Scientist: A tyrosine at the end of a helix stands out in this site, touched by two aromatic rings from the binder. The target is a YcxB family protein from the Bacillus subtilis group, and the binder is an antibody Fv.

The target sequence is MQIVYRKNERLKRKRTYTINPQGIQIKFKNSDTLFQWYKVTAVTEYKRLILMKTSSSQMILIPKRFFTFENELHSFRELVTTYGQAKKLKLQS

The starting design is VH: QVQLQESGGGLVQPRGSLKLSCAASGFTFSDDIMNWVRQAPGKGLEWVARILTENKDYATYYADSVRDRFTISRDDSQSMLYLQMNNLKTEDTGIYYCVRLGPKTFLDYWGQGTTLTVSS VL: DIQLTQSPSSLAVSAGEKVTMNCKSSQNLTLFGGSIKAVAWYRQKPGQSPKLLIYWGSTRASGVPDRFTGSGSGTDFTLTISSVQAEDLAVYYCKQMLLPPTFGGGTKLEIK

The two are predicted to dock like this:
Amino acid sequence: MQIVYRKNERLKRKRTYTINPQGIQIKFKNSDTLFQWYKVTAVTEYKRLILMKTSSSQMILIPKRFFTFENELHSFRELVTTYGQAKKLKLQS
Amino acid sequence: QVQLQESGGGLVQPRGSLKLSCAASGFTFSDDIMNWVRQAPGKGLEWVARILTENKDYATYYADSVRDRFTISRDDSQSMLYLQMNNLKTEDTGIYYCVRLGPKTFLDYWGQGTTLTVSS
Amino acid sequence: DIQLTQSPSSLAVSAGEKVTMNCKSSQNLTLFGGSIKAVAWYRQKPGQSPKLLIYWGSTRASGVPDRFTGSGSGTDFTLTISSVQAEDLAVYYCKQMLLPPTFGGGTKLEIK
């Protein structure tokens, strides 16, 4: 299953991302899904987005513009490297 | 029962070397991130070093105060954590704690410590 | 590195009194809209290794009495002991949980 992220326009805001110690919570309309860190099997950092894969083959796309403070992206990288199960892919800046 | 038992402390002269050990039991050692934290006599706590798990290529991190002098390592088959300390200074004197960080529980657990004294 | 400054450095109170101690960070430790507060609190009784009291800003570790409360946001964090007991004689440390982890200088609590 693939989660498609839509860029929120002023009239089309739809997704809420919550990054917490347990994982990433994604709320979209009536859906509220927690993707726990220990189920994240791969993370790839591209220039403008981060791709995460889960053990059930779901894909999570996170635009880097969602990190509003400079240290938030660094803290996200640390959360993933410390608490995630990702093995073979690297976070590159 | 989680147990962390540090050993190998003692009296060492400045510029000397010493290797600390920490024997772990009661948990799956290879799953957990391991740390050394020290405390100078009558002083506060200072994080020293961290080593990640095999799936993170055993990546290591060091406090600036010990970088290039100390080496953290682990032997997952024997559930052992090590700290090789070279070019020791008097300011390295203190109690050294073995500290586990469980990635699933987010809780740390501390050993009882082993004492290093660096003195002429 | 993120520096933590604890205040006061020491205090003495009577059993049953409320105690508040502070930890100020050189950087914002409330992240991702407040869902992450990267602060932990430890108690170190005389002659013992440190013991975790509070992690992620306000979550009590297993077995920690509810008189211990962690709070705060941004750069300012607080440990509160609502009714101090004799066994609370200790030094209390805050720690920021990001890499490299750093500790505050401690607050020594004495019971009159």

How do they meet?

Colleague: Every structure and outcome here is computed, and none is measured. Numbering runs sequentially along each chain, with H: for heavy, L: for light and no prefix for the target. Your tyrosine is Y83, and H:F106 and L:W56 rest against both it and P21. L:F32 nestles among I19, F67, F76 and L79, while H:K56 hydrogen-bonds to the backbone of T81 and G84.

Scientist: Would H:I33T, in CDR-H1, bind better or worse than the starting design?

Colleague: Worse, by prediction. The isoleucine lies against T82, and with threonine no reliable pose emerges. A smaller, more polar side chain may cover that spot poorly. The starting sequence remains the working design.

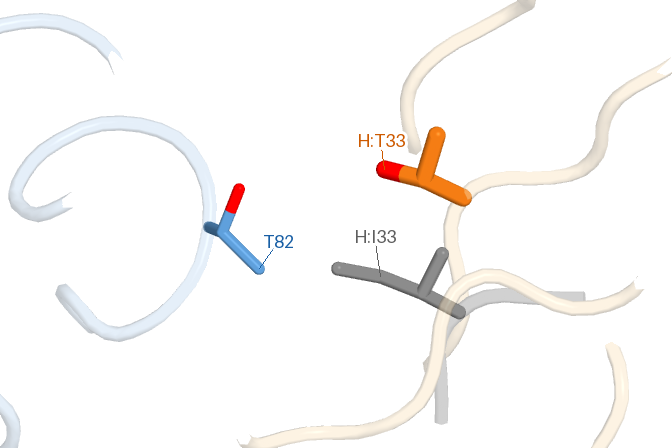
H:I33T is shown near T82, with the old side chain gray, the new one orange and target residues blue. Each close-up shows one of several predicted models, with close polar atoms joined by dashes; only those that persist from model to model count as bonds in the text.

Scientist: Should I expect L:A38F, in CDR-L1, to leave binding intact or alter it?

Colleague: Expect it to improve. Alanine makes no lasting contact, whereas phenylalanine reaches S75 and L79, probably covering helix surface that a methyl group cannot. This becomes the working design.

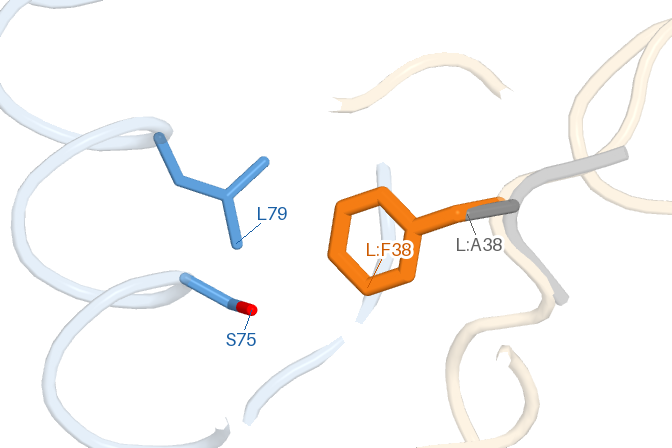
L:A38F is shown with S75 and L79.

Scientist: Is H:D57F/L:L98R likely to make the binder stickier?

Colleague: No, it is predicted to be less sticky, so both are dropped. In CDR-H2, neither residue at H:57 holds the target steadily. In CDR-L3, leucine's packing against S75 and E78 gives way to an arginine hydrogen bond with S75, and L:F38 loses touch with S75. This step cannot tell which change is responsible.

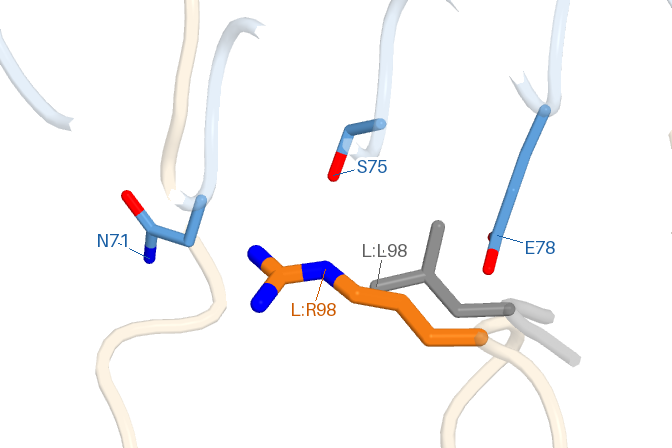
L:L98R is shown with N71, S75 and E78.

Scientist: Would H:K104P, in CDR-H3, bind better or worse than the working design?

Colleague: Neither; predicted binding is about the same. Proline gives up the lysine's contact with Y38, but H:K56 now meets Q85 and H:D57 forms a salt bridge with K87. Those gains may offset the loss. Lysine stays.

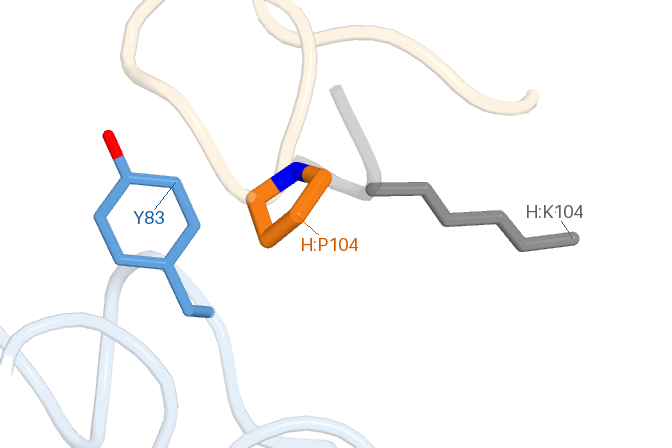
H:K104P is shown near Y83, with the old binder laid onto the new pose.

Scientist: Should I expect binding to shift with L:G33Y/L:L98Y?

Colleague: Yes, it is predicted to be far worse, and the pair is dropped. Beforehand, L:G33 in CDR-L1 grazes M1 and E72, and L:L98 rests on S75 and E78. Afterwards the binder cannot be placed with confidence. Either ring might crowd the interface, or the loop might need glycine's flexibility.

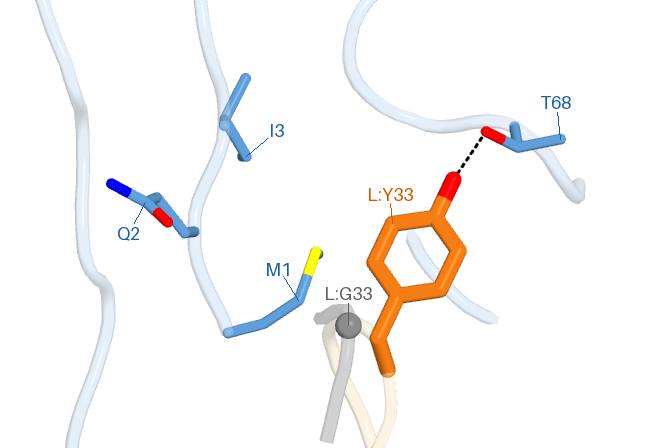
L:G33Y is shown with M1, Q2, I3 and T68.

Scientist: Is L:S35D, in CDR-L1, likely to make it stickier?

Colleague: No, far less sticky in the prediction, so serine stays. It hydrogen-bonds to the backbone of I19, while the aspartate variant finds no dependable pose. A negative charge may be costly beside that strand, where it could shed water and face backbone carbonyls.

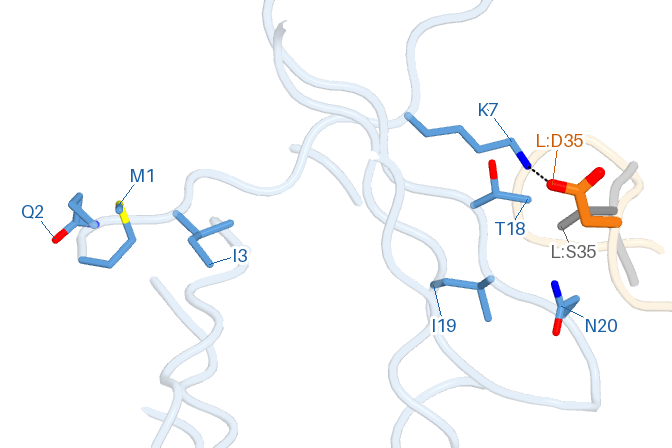
L:S35D is shown with target residues including T18, I19 and N20.

Scientist: Would H:G102S, in CDR-H3, bind better or worse?

Colleague: Better, as computed, and it joins the working design. Neither glycine nor serine contacts the target steadily, though L:S35 gains a contact with N20. Serine might restrict the loop to a useful shape, but the local contacts don't explain the gain.

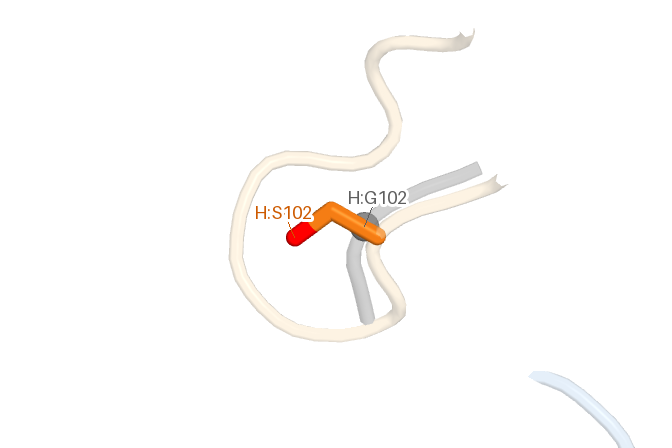
H:G102S is shown, with no target residue close enough to draw.

Scientist: Should I expect H:K104M to leave binding intact?

Colleague: Yes, predicted binding is intact. Methionine lies against Y38 as lysine does, suggesting that this contact uses the side chain's nonpolar length and needs no charge. The working design keeps lysine.

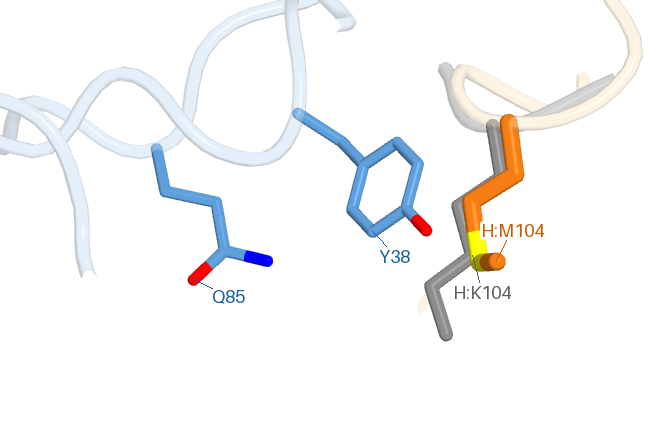
H:K104M is shown with Y38 and Q85.

Scientist: Is L:F38M likely to tighten the grip?

Colleague: No, the modelled grip is weaker. Phenylalanine presses on L79, which methionine only brushes. The contacts of H:K56 with T81 and L:L31 with N71 also lose their packing. A broad, rigid ring seems to fit here better than either alanine or a flexible chain, and it stays.

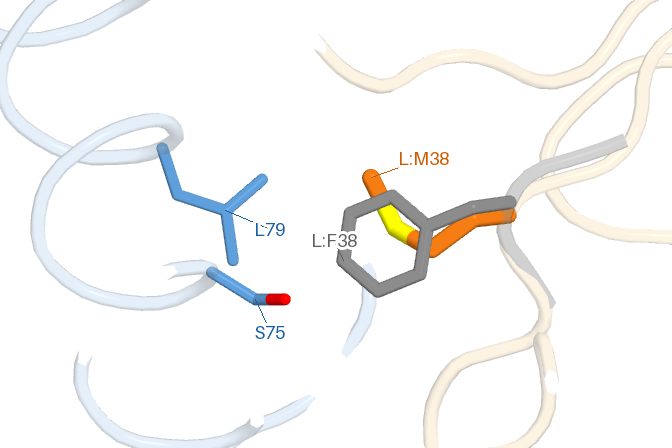
L:F38M is shown with S75 and L79.

Scientist: Would H:D57K bind better or worse?

Colleague: Neither; the prediction is about the same. Aspartate and lysine both lack a steady target contact here, which may be why reversing the charge matters so little. Aspartate stays.

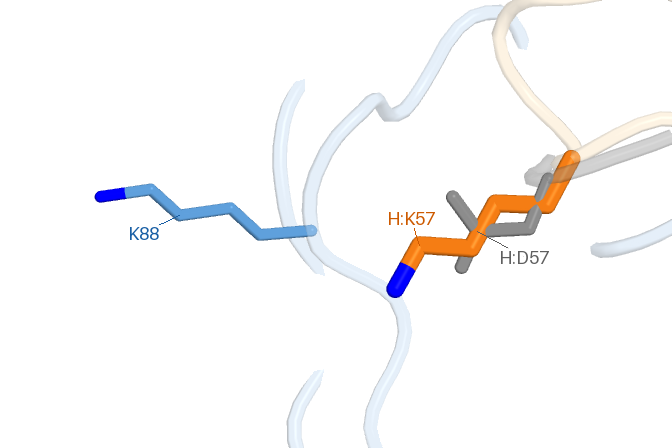
H:D57K is shown near K88.

Scientist: Should I expect H:K56M, next door in CDR-H2, to alter binding?

Colleague: Yes, expect it to be far worse. Lysine hydrogen-bonds to the backbone of T81, T82 and G84, where the helix ends and its exposed carbonyls suit a positive charge. Methionine keeps the packing against T81 and L89 and adds Q85, but cannot donate those bonds. L:S35 also loses N20. The charged tip appears to be what matters, and lysine stays.

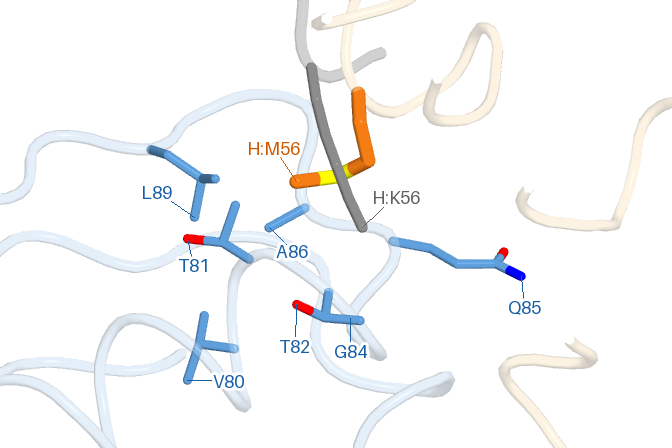
H:K56M is shown with target residues including T81, T82, G84, Q85 and L89.

Scientist: Is H:L52I/L:L31N likely to make the binder stickier?

Colleague: No, it is computed to be much less sticky, and neither is kept. In CDR-H2, isoleucine loses leucine's faint touch on T81. In CDR-L1, asparagine trades packing against N71 and E72 for hydrogen bonds to N71 and S75 and packing against S75. Meanwhile L:F32 loses L79, L:S35 loses N20, and H:K56 loses its bond to T82. The new bonds apparently don't repay that disruption, though neither change can be singled out.

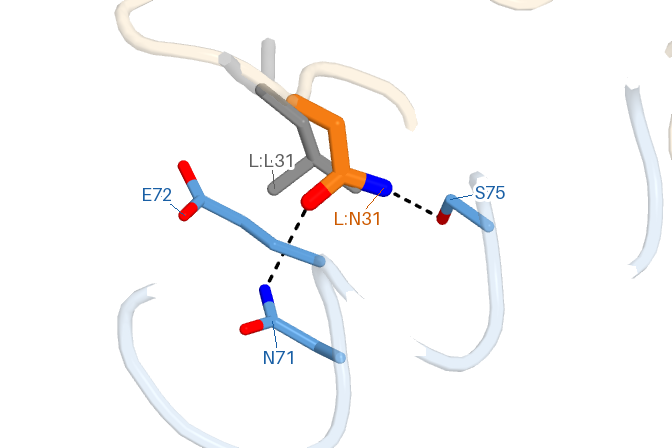
L:L31N is shown with N71, E72 and S75.

Scientist: Would L:L98R alone bind better or worse?

Colleague: About the same, by prediction, so leucine stays. Arginine only skims N71, S75 and E78, so leucine's closer packing seems dispensable. That points to H:D57F, or the combination, in the earlier paired step, although the working design has since gained H:G102S.

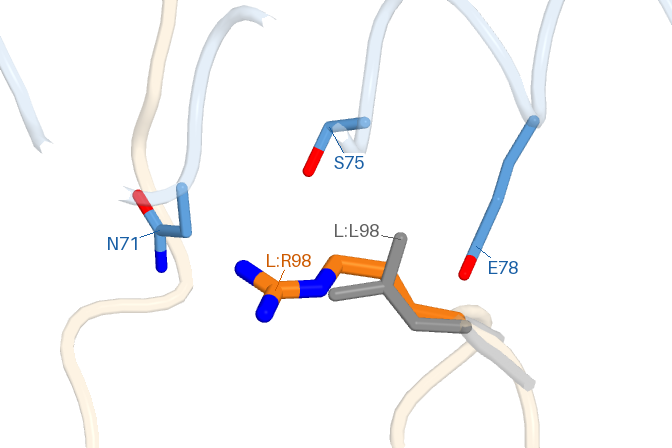
L:L98R is shown beside N71, S75 and E78.

Scientist: Should I expect H:L101W, in CDR-H3, to leave binding intact?

Colleague: No, expect it to worsen. Leucine hardly reaches T82 and Y83, while tryptophan settles against both, so the contacts don't explain the loss. Fitting the large ring might strain the loop. Leucine stays.

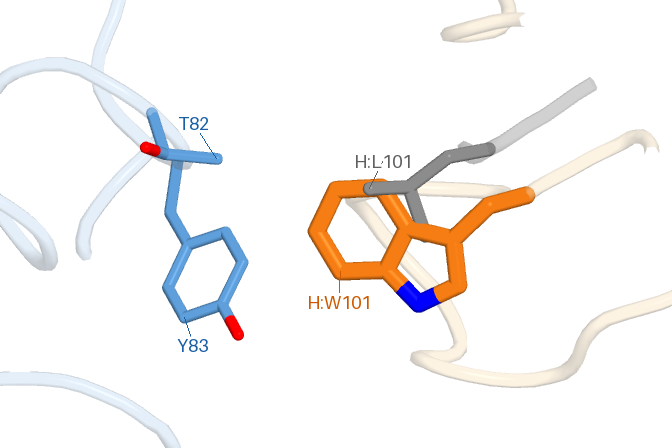
H:L101W is shown with T82 and Y83.

Scientist: Is L:S35Y likely to make it stickier?

Colleague: No, predicted binding is essentially unchanged. Serine now rests against N20, whereas tyrosine lies on M1 and bonds to its backbone. CDR-H2 gains contacts with Q85 and A86, but others go, including the backbone bond from L:F32 to E72. Since a bulky neutral residue is tolerated, aspartate's trouble is more plausibly its charge. Serine stays.

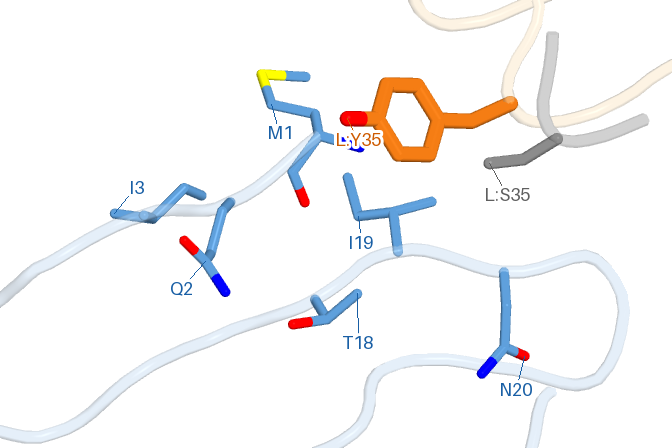
L:S35Y is shown with target residues including M1, I19 and N20.

Scientist: Would H:F106Q/L:T30S bind better or worse?

Colleague: Better, as modelled, and both enter the working design. In CDR-H3, phenylalanine touches Q22, W37 and Y83. Glutamine keeps Y83 and hydrogen-bonds to the backbone of P21. In CDR-L1, neither residue at L:30 has a steady contact, and L:S35 loses N20. An amide may suit the target's loop backbone better than a ring does, but the credit belongs to the pair.

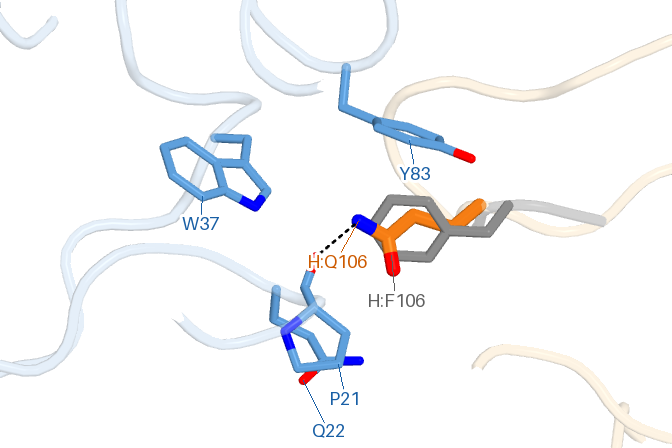
H:F106Q is shown with P21, Q22, W37 and Y83.

Scientist: Should I expect L:I36S, in CDR-L1, to alter binding?

Colleague: Yes, for the worse, by prediction. Isoleucine spreads across I19, N20 and P21, while serine offers only a hydrogen bond to the backbone of I19. That probably fails to replace the nonpolar cover, and isoleucine stays.

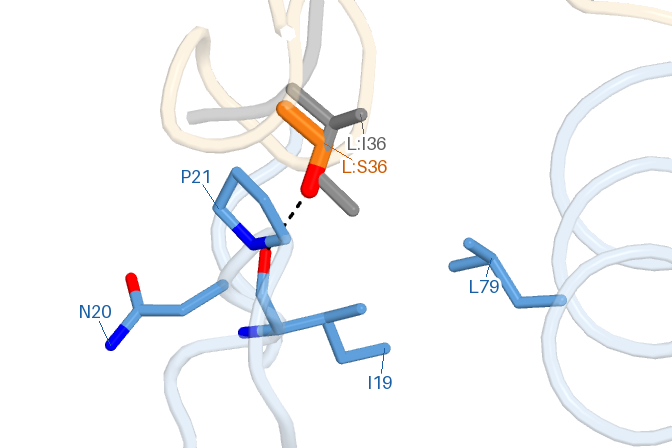
L:I36S is shown with I19, N20, P21 and L79.

Scientist: Which design comes out best overall?

Colleague: The one carrying H:G102S/H:F106Q/L:T30S/L:A38F. It is predicted to bind far better than the starting design, with a confidently modelled interface.

Its sequence is VH: QVQLQESGGGLVQPRGSLKLSCAASGFTFSDDIMNWVRQAPGKGLEWVARILTENKDYATYYADSVRDRFTISRDDSQSMLYLQMNNLKTEDTGIYYCVRLSPKTQLDYWGQGTTLTVSS VL: DIQLTQSPSSLAVSAGEKVTMNCKSSQNLSLFGGSIKFVAWYRQKPGQSPKLLIYWGSTRASGVPDRFTGSGSGTDFTLTISSVQAEDLAVYYCKQMLLPPTFGGGTKLEIK

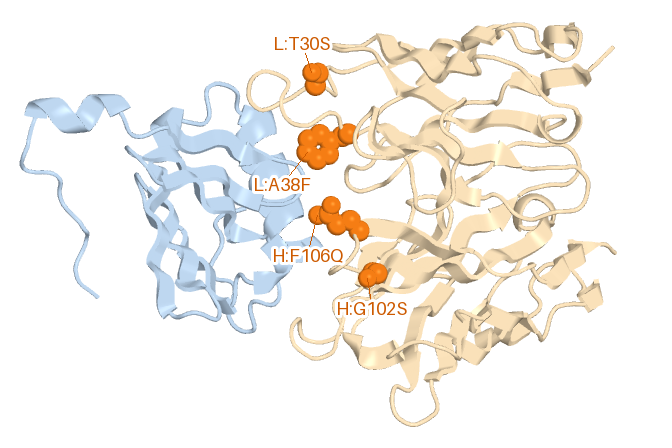
The whole final complex is shown with the target pale blue, the binder pale orange and side chains that differ from the start as orange spheres.

Scientist: So what does this target want from a binder?

Colleague: The predictions favor nonpolar cover from the light chain: an aromatic ring at L:38 against S75 and L79, and isoleucine at L:36 across I19 to P21. L:F32 in its hydrophobic pocket, L:W56 against P21, L79 and Y83, and the backbone bond from L:L99 to E78 also carry the interface, though no step tests them.

From the heavy chain they favor lysine at H:56, bonding to the backbone at the helix end, and isoleucine at H:33 against T82. Serine at H:102 is favored without a steady contact, and glutamine at H:106 is favored at least alongside L:T30S. There is some latitude at H:104, and lysine at H:57 and arginine at L:98 are each tolerated.

They argue against aspartate at L:35, tryptophan at H:101, and the pairs L:G33Y/L:L98Y, H:L52I/L:L31N and H:D57F/L:L98R. They also disfavor swapping the isoleucines at H:33 or L:36 for small polar residues, or giving up the hydrogen bonds of H:K56 for packing alone.